# Side-chain replacements in a minibinder against a Streptomyces RICIN domain-containing protein

The surface covered by the binder, on a RICIN domain-containing protein from Streptomyces, consisted of strands and neighboring loops with a mixture of aromatic and charged side chains. The starting minibinder, 66 residues long, met it mainly through its first two helices.

Target sequence: MSGFELPKPGKFYEISSKGDPNLVLDVREASQDDGAQAILWGRKFTFNQQWSFEELDGGGAIPRYRIVARHSGKCLDVFEAKEDNETPVIQFGFHGGANQMWDLFWDDVGTHFSLRAVHSGKFLDAFEGATLGTRLIQFQANGQPNQFWGFSPVD

Starting binder sequence: RRPGMTAAELRALYEDIARQQIEALRQQRAKGASDEAVEELTERKRRFIARNFGEEYAREFLRLAQ

Predicted complex (target, then binder):
């Protein structure tokens, strides 16, 4: 059984759901556009399913990242910096807002992570559970598997 | 290199997360969760706090979740 390791700078990762480890974070249709929806999808081993973690200031004991899609160079972003539950998570060009900053927390047993959007304090969430094609949103912490993630290096 | 998170920033982050965890427990009670189920969920959330913030914060979390 392999343990959890924090993502390293300069590396790319698949981000799998704890709710269904066969489903990974995906930019829908490999779009190059700002606003393209992040979803869960089956592995295709394509660059729109691969993410780099760029460590940011203020991490300290809690690592903080900008999360960048390999195919587009765009950041994982909470739509329009809205603070509501169910606000979509998209890709968007870097602008440095707190809605493009994510704090990483260990789950209770230390095998998976949650990702908290800095602007709202809400967590990356697979809408209504980890199912094929479901969209990613932010949502208040609820402890469910669809708010926890595994990271696997691509190379 | 740039400094890490200050003690005040870490405290604020803990308080926000603890608030969310307590609200999640309240919602489970409102849905009719048994005392035993809530106690188990509370312990899982305590472990989450302990792992990310340390045992002192985890003890505080338990007091708040009473």
């Amino acid at each position: 059984m392999s343990g959890f390791e924090l993502p390293k700078p300069g590396k790319f990762y698949e981000i799998s759901s704890k709710g269904d480890p066969n489903l990974v974070l995906d930019v829908r249709e490999a779009s190059q556009d700002d606003g393209a929806q992040a979803i869960l999808w089956g592995r295709k081993f394509t660059f729109n399913q691969q993410w780099s973690f760029e460590e940011l200031d203020g991490g300290g004991a809690i690592p903080r990242y900008r999360i960048v899609a390999r195919h587009s160079g765009k950041c994982l972003d909470v739509f329009e910096a809205k603070e509501d539950n169910e606000t979509p998570v998209i890709q968007f060009g870097f602008h440095g807002g707190a809605n493009q900053m994510w704090d990483l927390f260990w789950d209770d047993v230390g095998t998976h992570f949650s990702l908290r959007a800095v602007h709202s304090g809400k967590f990356l969430d697979a809408f209504e559970g980890a199912t094929l094609g479901t969209r990613l949103i932010q949502f208040q912490a609820n402890g469910q598997p669809n708010q926890f993630w595994g990271f696997s290096p691509v190379d | 290199r740039r400094p890490g998170m200050t003690a005040a920033e870490l405290r604020a982050l803990y308080e926000d997360i603890a608030r969310q965890q307590i609200e999640a427990l309240r919602q489970q009670r409102a849905k009719g969760a048994s005392d035993e189920a809530v106690e188990e969920l509370t312990e899982r959330k305590r472990r989450f706090i302990a792992r990310n913030f340390g045992e002192e914060y985890a003890r505080e979390f338990l007091r708040l979740a009473q």

All structures and effects on binding were computed, and none was tested by experiment. Each step was made from and compared with the reference, the best design up to that point. Replacements always refer to the binder.

## Step 1: L13R

Binder Leu13, in helix 1, rested against target Ile62, Phe105 and Arg116. Variant L13R, evaluated against the target, showed a large predicted loss in affinity. No reliable bound arrangement emerged. Arginine probably brought positive charge too near target Arg116 while giving up a hydrophobic contact.

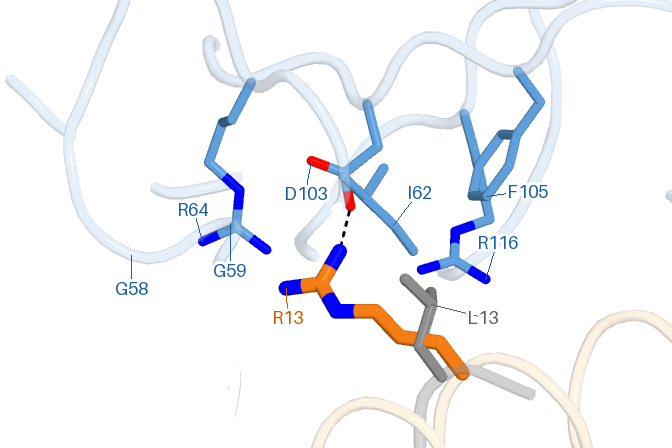
L13R near target Ile62, Phe105 and Arg116, with the old side chain gray, the new one orange and target residues blue. Only one of the repeated predictions is pictured each time, with dashes for its possible hydrogen bonds; only those that persist from model to model count as bonds in the text.

## Step 2: D16W

Binder Asp16, in helix 1, formed a salt bridge with target Arg116. With D16W, the binder's modeled affinity fell sharply. Its position on the target became uncertain, plausibly because tryptophan could not replace the charge pairing.

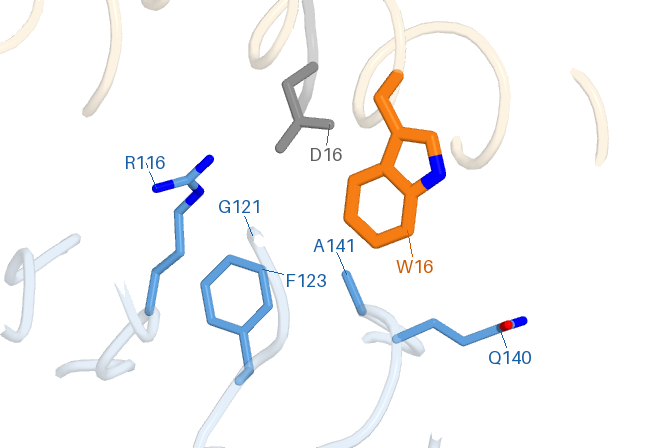
D16W near target Arg116, Gly121 and Phe123.

## Step 3: L13E+A65L

Binder Leu13 contacted target Ile62, Phe105 and Arg116, whereas binder Ala65, in helix 3, had no consistent partner. Together, L13E+A65L were predicted to worsen binding greatly. The complex could not be modeled with confidence. Placing a carboxylate against hydrophobic residues was the likelier cause, although the two replacements were not separated.

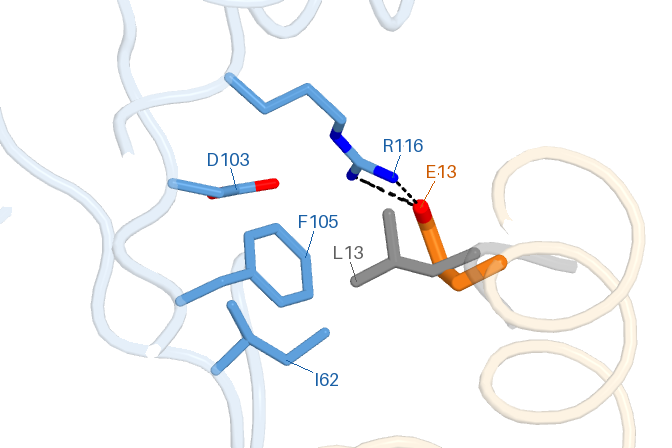
L13E near target Ile62, Asp103, Phe105 and Arg116.

## Step 4: D16K

This replacement put a positive side chain in place of binder Asp16, the partner of target Arg116. The predicted effect of D16K was much weaker binding. No dependable complex was obtained, consistent with an attraction having become a repulsion.

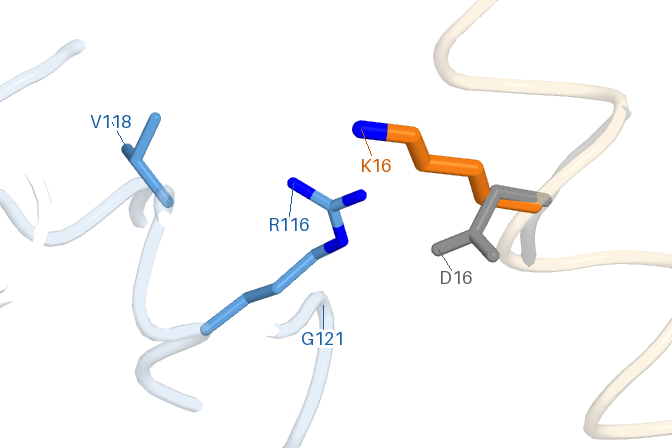
D16K near target Arg116, Val118 and Gly121, with the variant laid onto the earlier design's pose.

## Step 5: D16Q

Here binder Asp16, paired with target Arg116, became a neutral glutamine. Our calculations indicated that D16Q disfavored complex formation. The predicted loss was clear, though smaller than with tryptophan or lysine, and the binding mode was again uncertain. Polarity alone apparently could not substitute for negative charge.

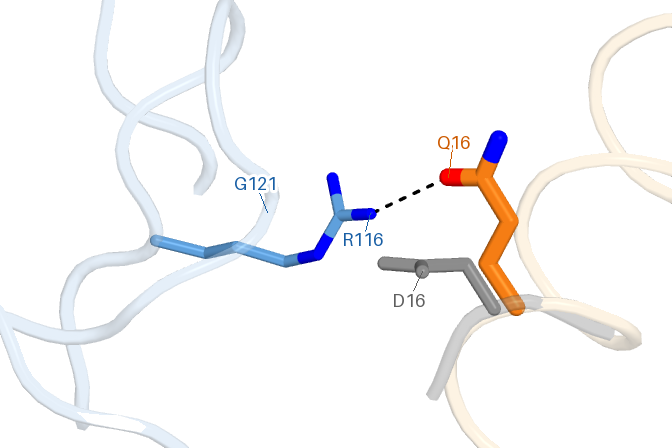
D16Q near target Arg116 and Gly121.

## Step 6: L13Y

Tyrosine replaced binder Leu13 amid target Ile62, Phe105 and Arg116. Variant L13Y gave a large loss in computed affinity. The binder could not be placed reliably, suggesting that a rigid ring with a hydroxyl fitted this spot less well than a branched aliphatic chain.

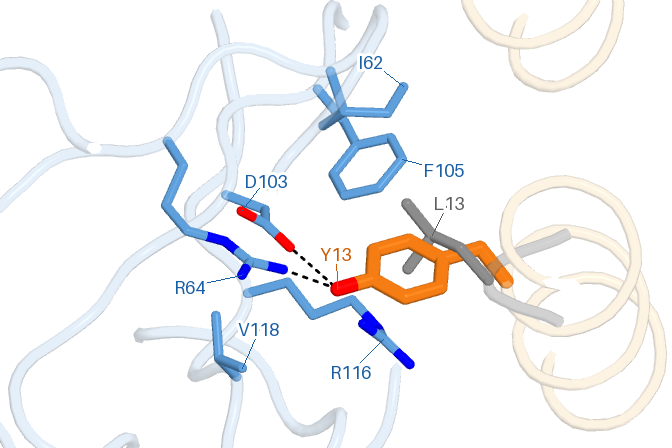
L13Y near target Ile62, Arg64, Phe105 and Arg116.

## Step 7: N52Y

Binder Asn52, in helix 2, lay against target Phe105 and hydrogen-bonded to the backbone of target Trp106. Through N52Y, predicted affinity dropped steeply. No trustworthy arrangement was found. Tyrosine was probably too long to reproduce the small amide's backbone bond.

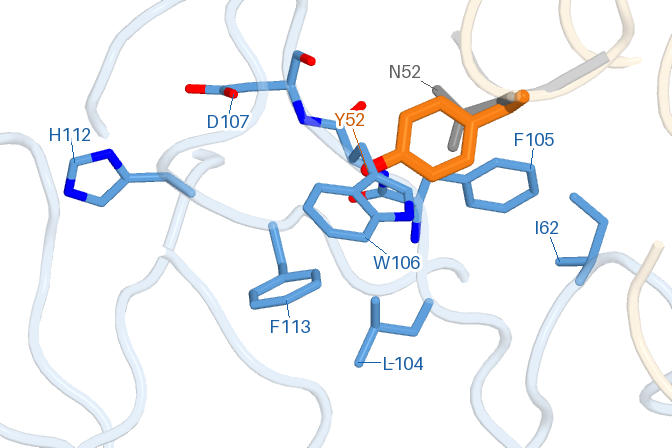
N52Y near target Phe105, Trp106 and Asp107, with the variant laid onto the earlier design's pose.

## Step 8: F53Y

Binder Phe53, in helix 2, leaned on target Phe105. F53Y, which added only a hydroxyl, was expected to worsen binding markedly. The complex was left undefined, so contacts could not explain the result, although burial of an unpaired hydroxyl was one possibility.

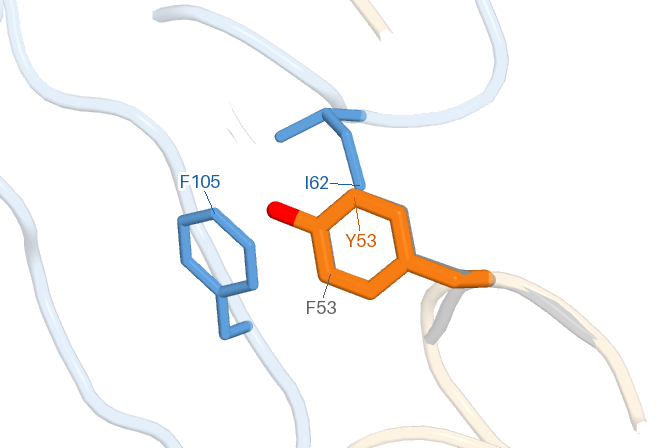
F53Y near target Ile62 and Phe105.

## Step 9: F48R+R51I

Both positions lay in helix 2. Binder Phe48 covered target Phe105 through Asp108. Binder Arg51 touched target Trp106, Val109 and Gly110 and hydrogen-bonded to the backbone of Asp107 and Asp108. The predicted effect of F48R+R51I was stronger binding, and the variant became the reference.

Binder Arg48 hydrogen-bonded to target Ser114 and the Trp106 backbone, and contacted Asp107, Asp108 and Phe148. Binder Ile51 settled against target Phe4, Trp106 and Asp108, and binder Arg44 gained a salt bridge with Asp108. In helix 1, Ile17 lost target Phe123 and Gln20 lost target Ala141. The pair seemed to match polar and hydrophobic groups better to their surroundings, but this step could not apportion the credit.

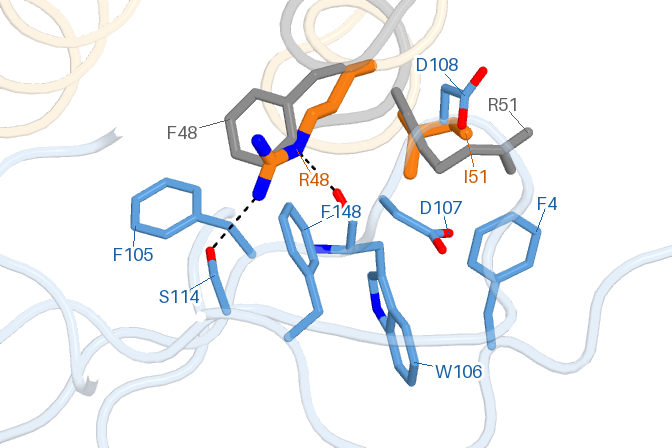
F48R+R51I near target Phe4, Trp106, Asp108, Ser114 and Phe148.

## Step 10: I17F

In the new reference, binder Ile17 in helix 1 contacted target Phe105. Our calculations indicated that I17F strongly favored complex formation, and it was carried forward. Phe17 reached both target Phe105 and Phe123. Binder Gln20 regained its contact and backbone hydrogen bond with target Ala141, and binder Arg48 added a bond to the target Phe105 backbone. The larger ring probably spanned the two aromatic residues and seated both helices better.

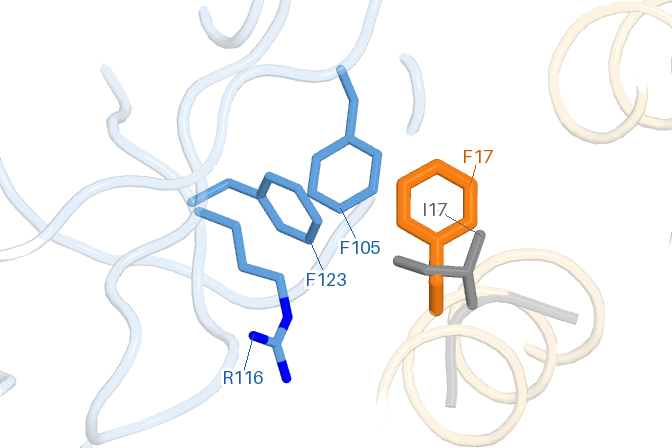
I17F near target Phe105, Arg116 and Phe123.

## Step 11: G4R+L13D

Binder Gly4, in the N-terminal loop, grazed target Gly58 and Gly59, while binder Leu13 retained its three partners. Variant G4R+L13D showed a large loss in predicted affinity. Arg4 only brushed target Gly59. Asp13 lost the leucine's packing and lay near the like-charged target Asp103, and the salt bridge from binder Asp16 to target Arg116 disappeared. These changes implicated L13D, without isolating it.

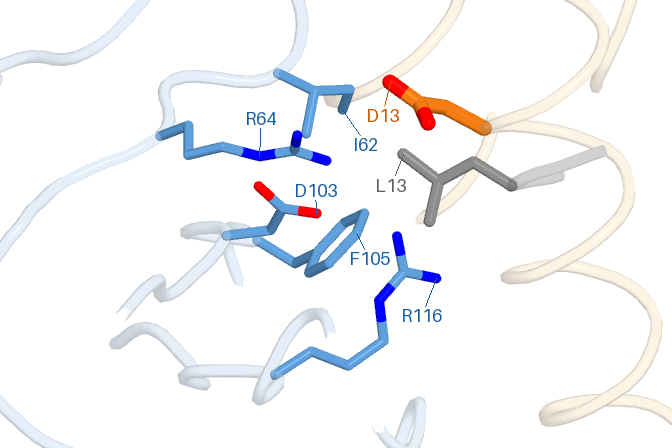
L13D near target Ile62, Asp103, Phe105 and Arg116.

## Step 12: P3S

Binder Pro3, in the same loop, made only glancing contact with target Asp57 and Gly58. With P3S, computed affinity held about steady, and the reference was unchanged. Ser3 skimmed target Asp57 and Gly59, suggesting that little depended on this side chain.

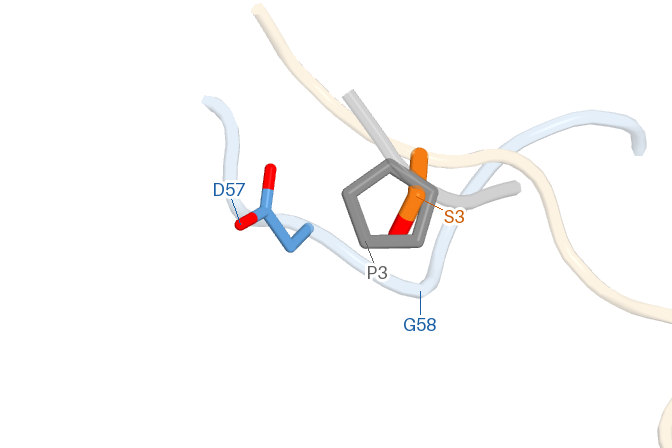
P3S near target Asp57 and Gly58.

## Step 13: P3Y

Binder Pro3, at the fringe of target Asp57 and Gly58, was next exchanged for an aromatic residue. P3Y tended to leave modeled binding alone and was not retained. Tyr3 found no lasting partner, so its extra surface apparently went unused.

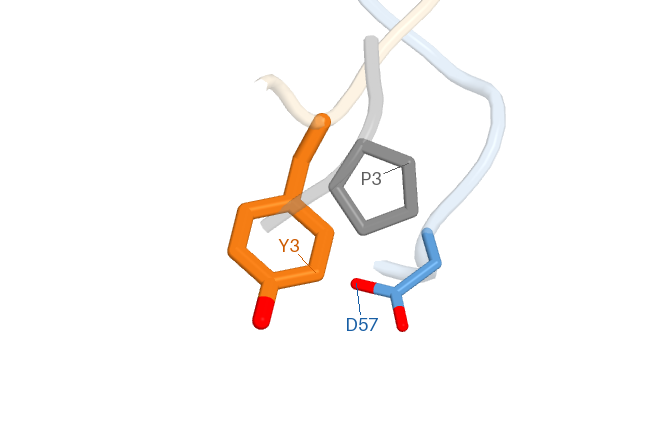
P3Y near target Asp57.

## Step 14: A24V

Binder Ala24, in helix 1, scarcely reached target Ala141. The expected effect of A24V was stronger binding, and this variant became the reference. Val24 lay against both target Ala141 and Asn142, its two additional methyl groups probably closing a small gap beside that loop.

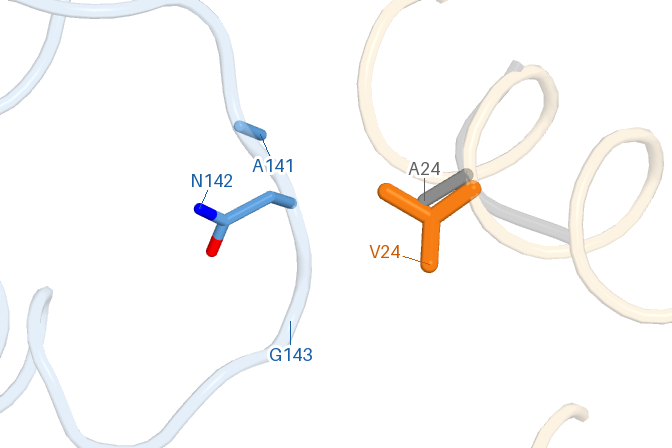
A24V near target Ala141, Asn142 and Gly143.

## Step 15: L13A

Binder Leu13 now contacted target Phe105 and Arg116. Our calculations indicated that L13A disfavored complex formation. Ala13 only grazed Arg116, and binder Asp16 lost its salt bridge. Binder Gln20 shifted from target Ala141 toward Arg116 and Phe123. The predicted loss was milder than for the other variants at position 13, suggesting that removing leucine's bulk cost less than introducing charge or a large polar ring.

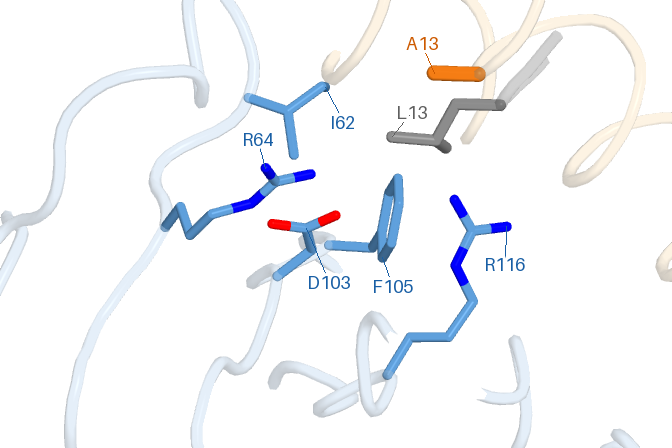
L13A near target Ile62, Phe105 and Arg116.

## Step 16: D16K

Binder Asp16 was still paired with target Arg116 when lysine was introduced into the current reference. Variant D16K showed a large computed loss in affinity. This time a bound arrangement was obtained, with Lys16 making little contact with Arg116. Binder Leu10 parted from target Ile62, and binder Leu13 from target Phe105 and Arg116. A new hydrogen bond from binder Gln20 to Arg116 did not compensate, suggesting that the salt bridge helped hold this part of helix 1 down.

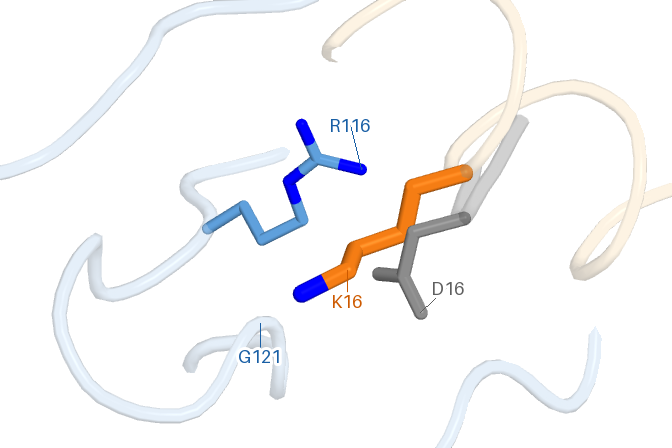
D16K near target Arg116 and Gly121.

## Step 17: R2L+D16N

Binder Arg2, in the N-terminal loop, formed a salt bridge with target Glu55, as binder Asp16 did with target Arg116. Through R2L+D16N, modeled affinity fell substantially. Leu2 had no stable partner, Asn16 hardly met Arg116, and binder Leu10 and Leu13 lost contacts. Both bridges were removed at once, so their shares remained unknown, but the result agreed with a need for negative charge at position 16.

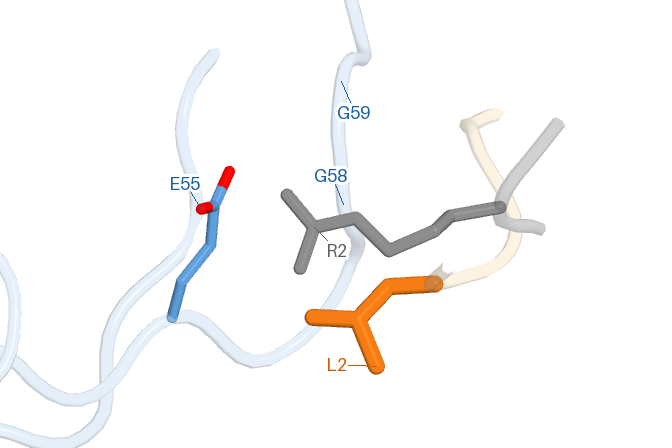
R2L near target Glu55, Gly58 and Gly59.

## Step 18: V24A+R48F

These replacements restored two starting residues. Binder Val24 had contacted target Ala141 and Asn142, while binder Arg48 had bonded to target Ser114 and the backbone of Phe105 and Trp106. V24A+R48F was predicted to worsen binding greatly, and no credible complex remained. The design from step 10 also carried Ala24 yet had a defined interface, which pointed to R48F. Phenylalanine could not supply arginine's hydrogen bonds, which may have mattered more once those of the original Arg51 were gone.

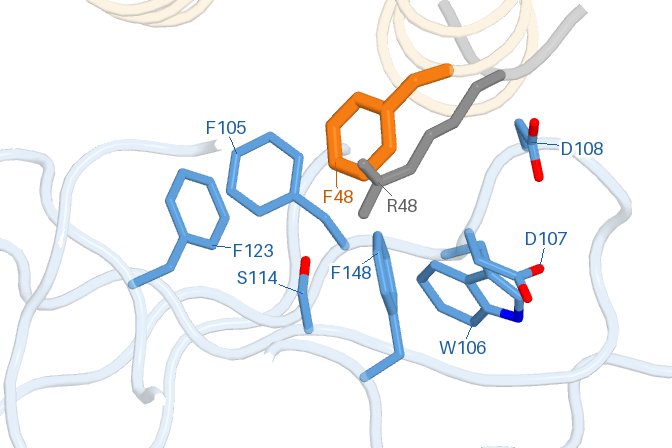
R48F near target Phe105, Trp106, Ser114 and Phe148.

## The resulting design

The best design overall was that of step 14, carrying I17F+A24V+F48R+R51I. It was predicted to bind far better than the starting design, with a confidently modeled interface.

Final binder sequence: RRPGMTAAELRALYEDFARQQIEVLRQQRAKGASDEAVEELTERKRRRIAINFGEEYAREFLRLAQ

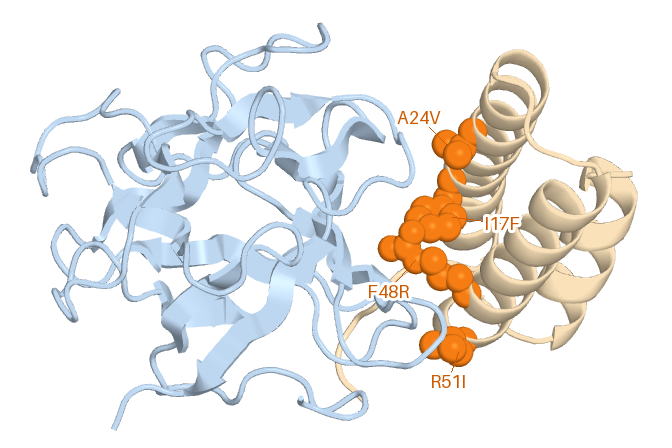
The whole final complex, with the target pale blue, the binder pale orange and side chains differing from the start as orange spheres.

## What the predictions favored on this target

The predictions favored a hydrophobic cluster around target Phe105, built from binder Leu13, Phe17 and Phe53, with Phe17 also reaching target Phe123. Beside it, binder Asp16 supplied a negative charge for target Arg116. Farther along helix 1, Gln20 bonded to the backbone of target Gly121 and Ala141, and valine suited position 24 better than alanine.

On helix 2, the models favored hydrogen-bond donors facing the exposed target backbone: binder Arg48 for Phe105 and Trp106, and the compact Asn52 for Trp106. Binder Ile51, adopted together with Arg48, met target Phe4. Binder Arg44 and Arg47 paired with target Asp108, and Arg2 with target Glu55, although none of these three was varied alone.

The predictions argued against charged, very small or bulky polar residues at binder position 13, neutral or positive residues at 16, tyrosine at 52 or 53, and phenylalanine at 48 alongside Ile51. Position 3 tolerated both serine and tyrosine but gained nothing from either.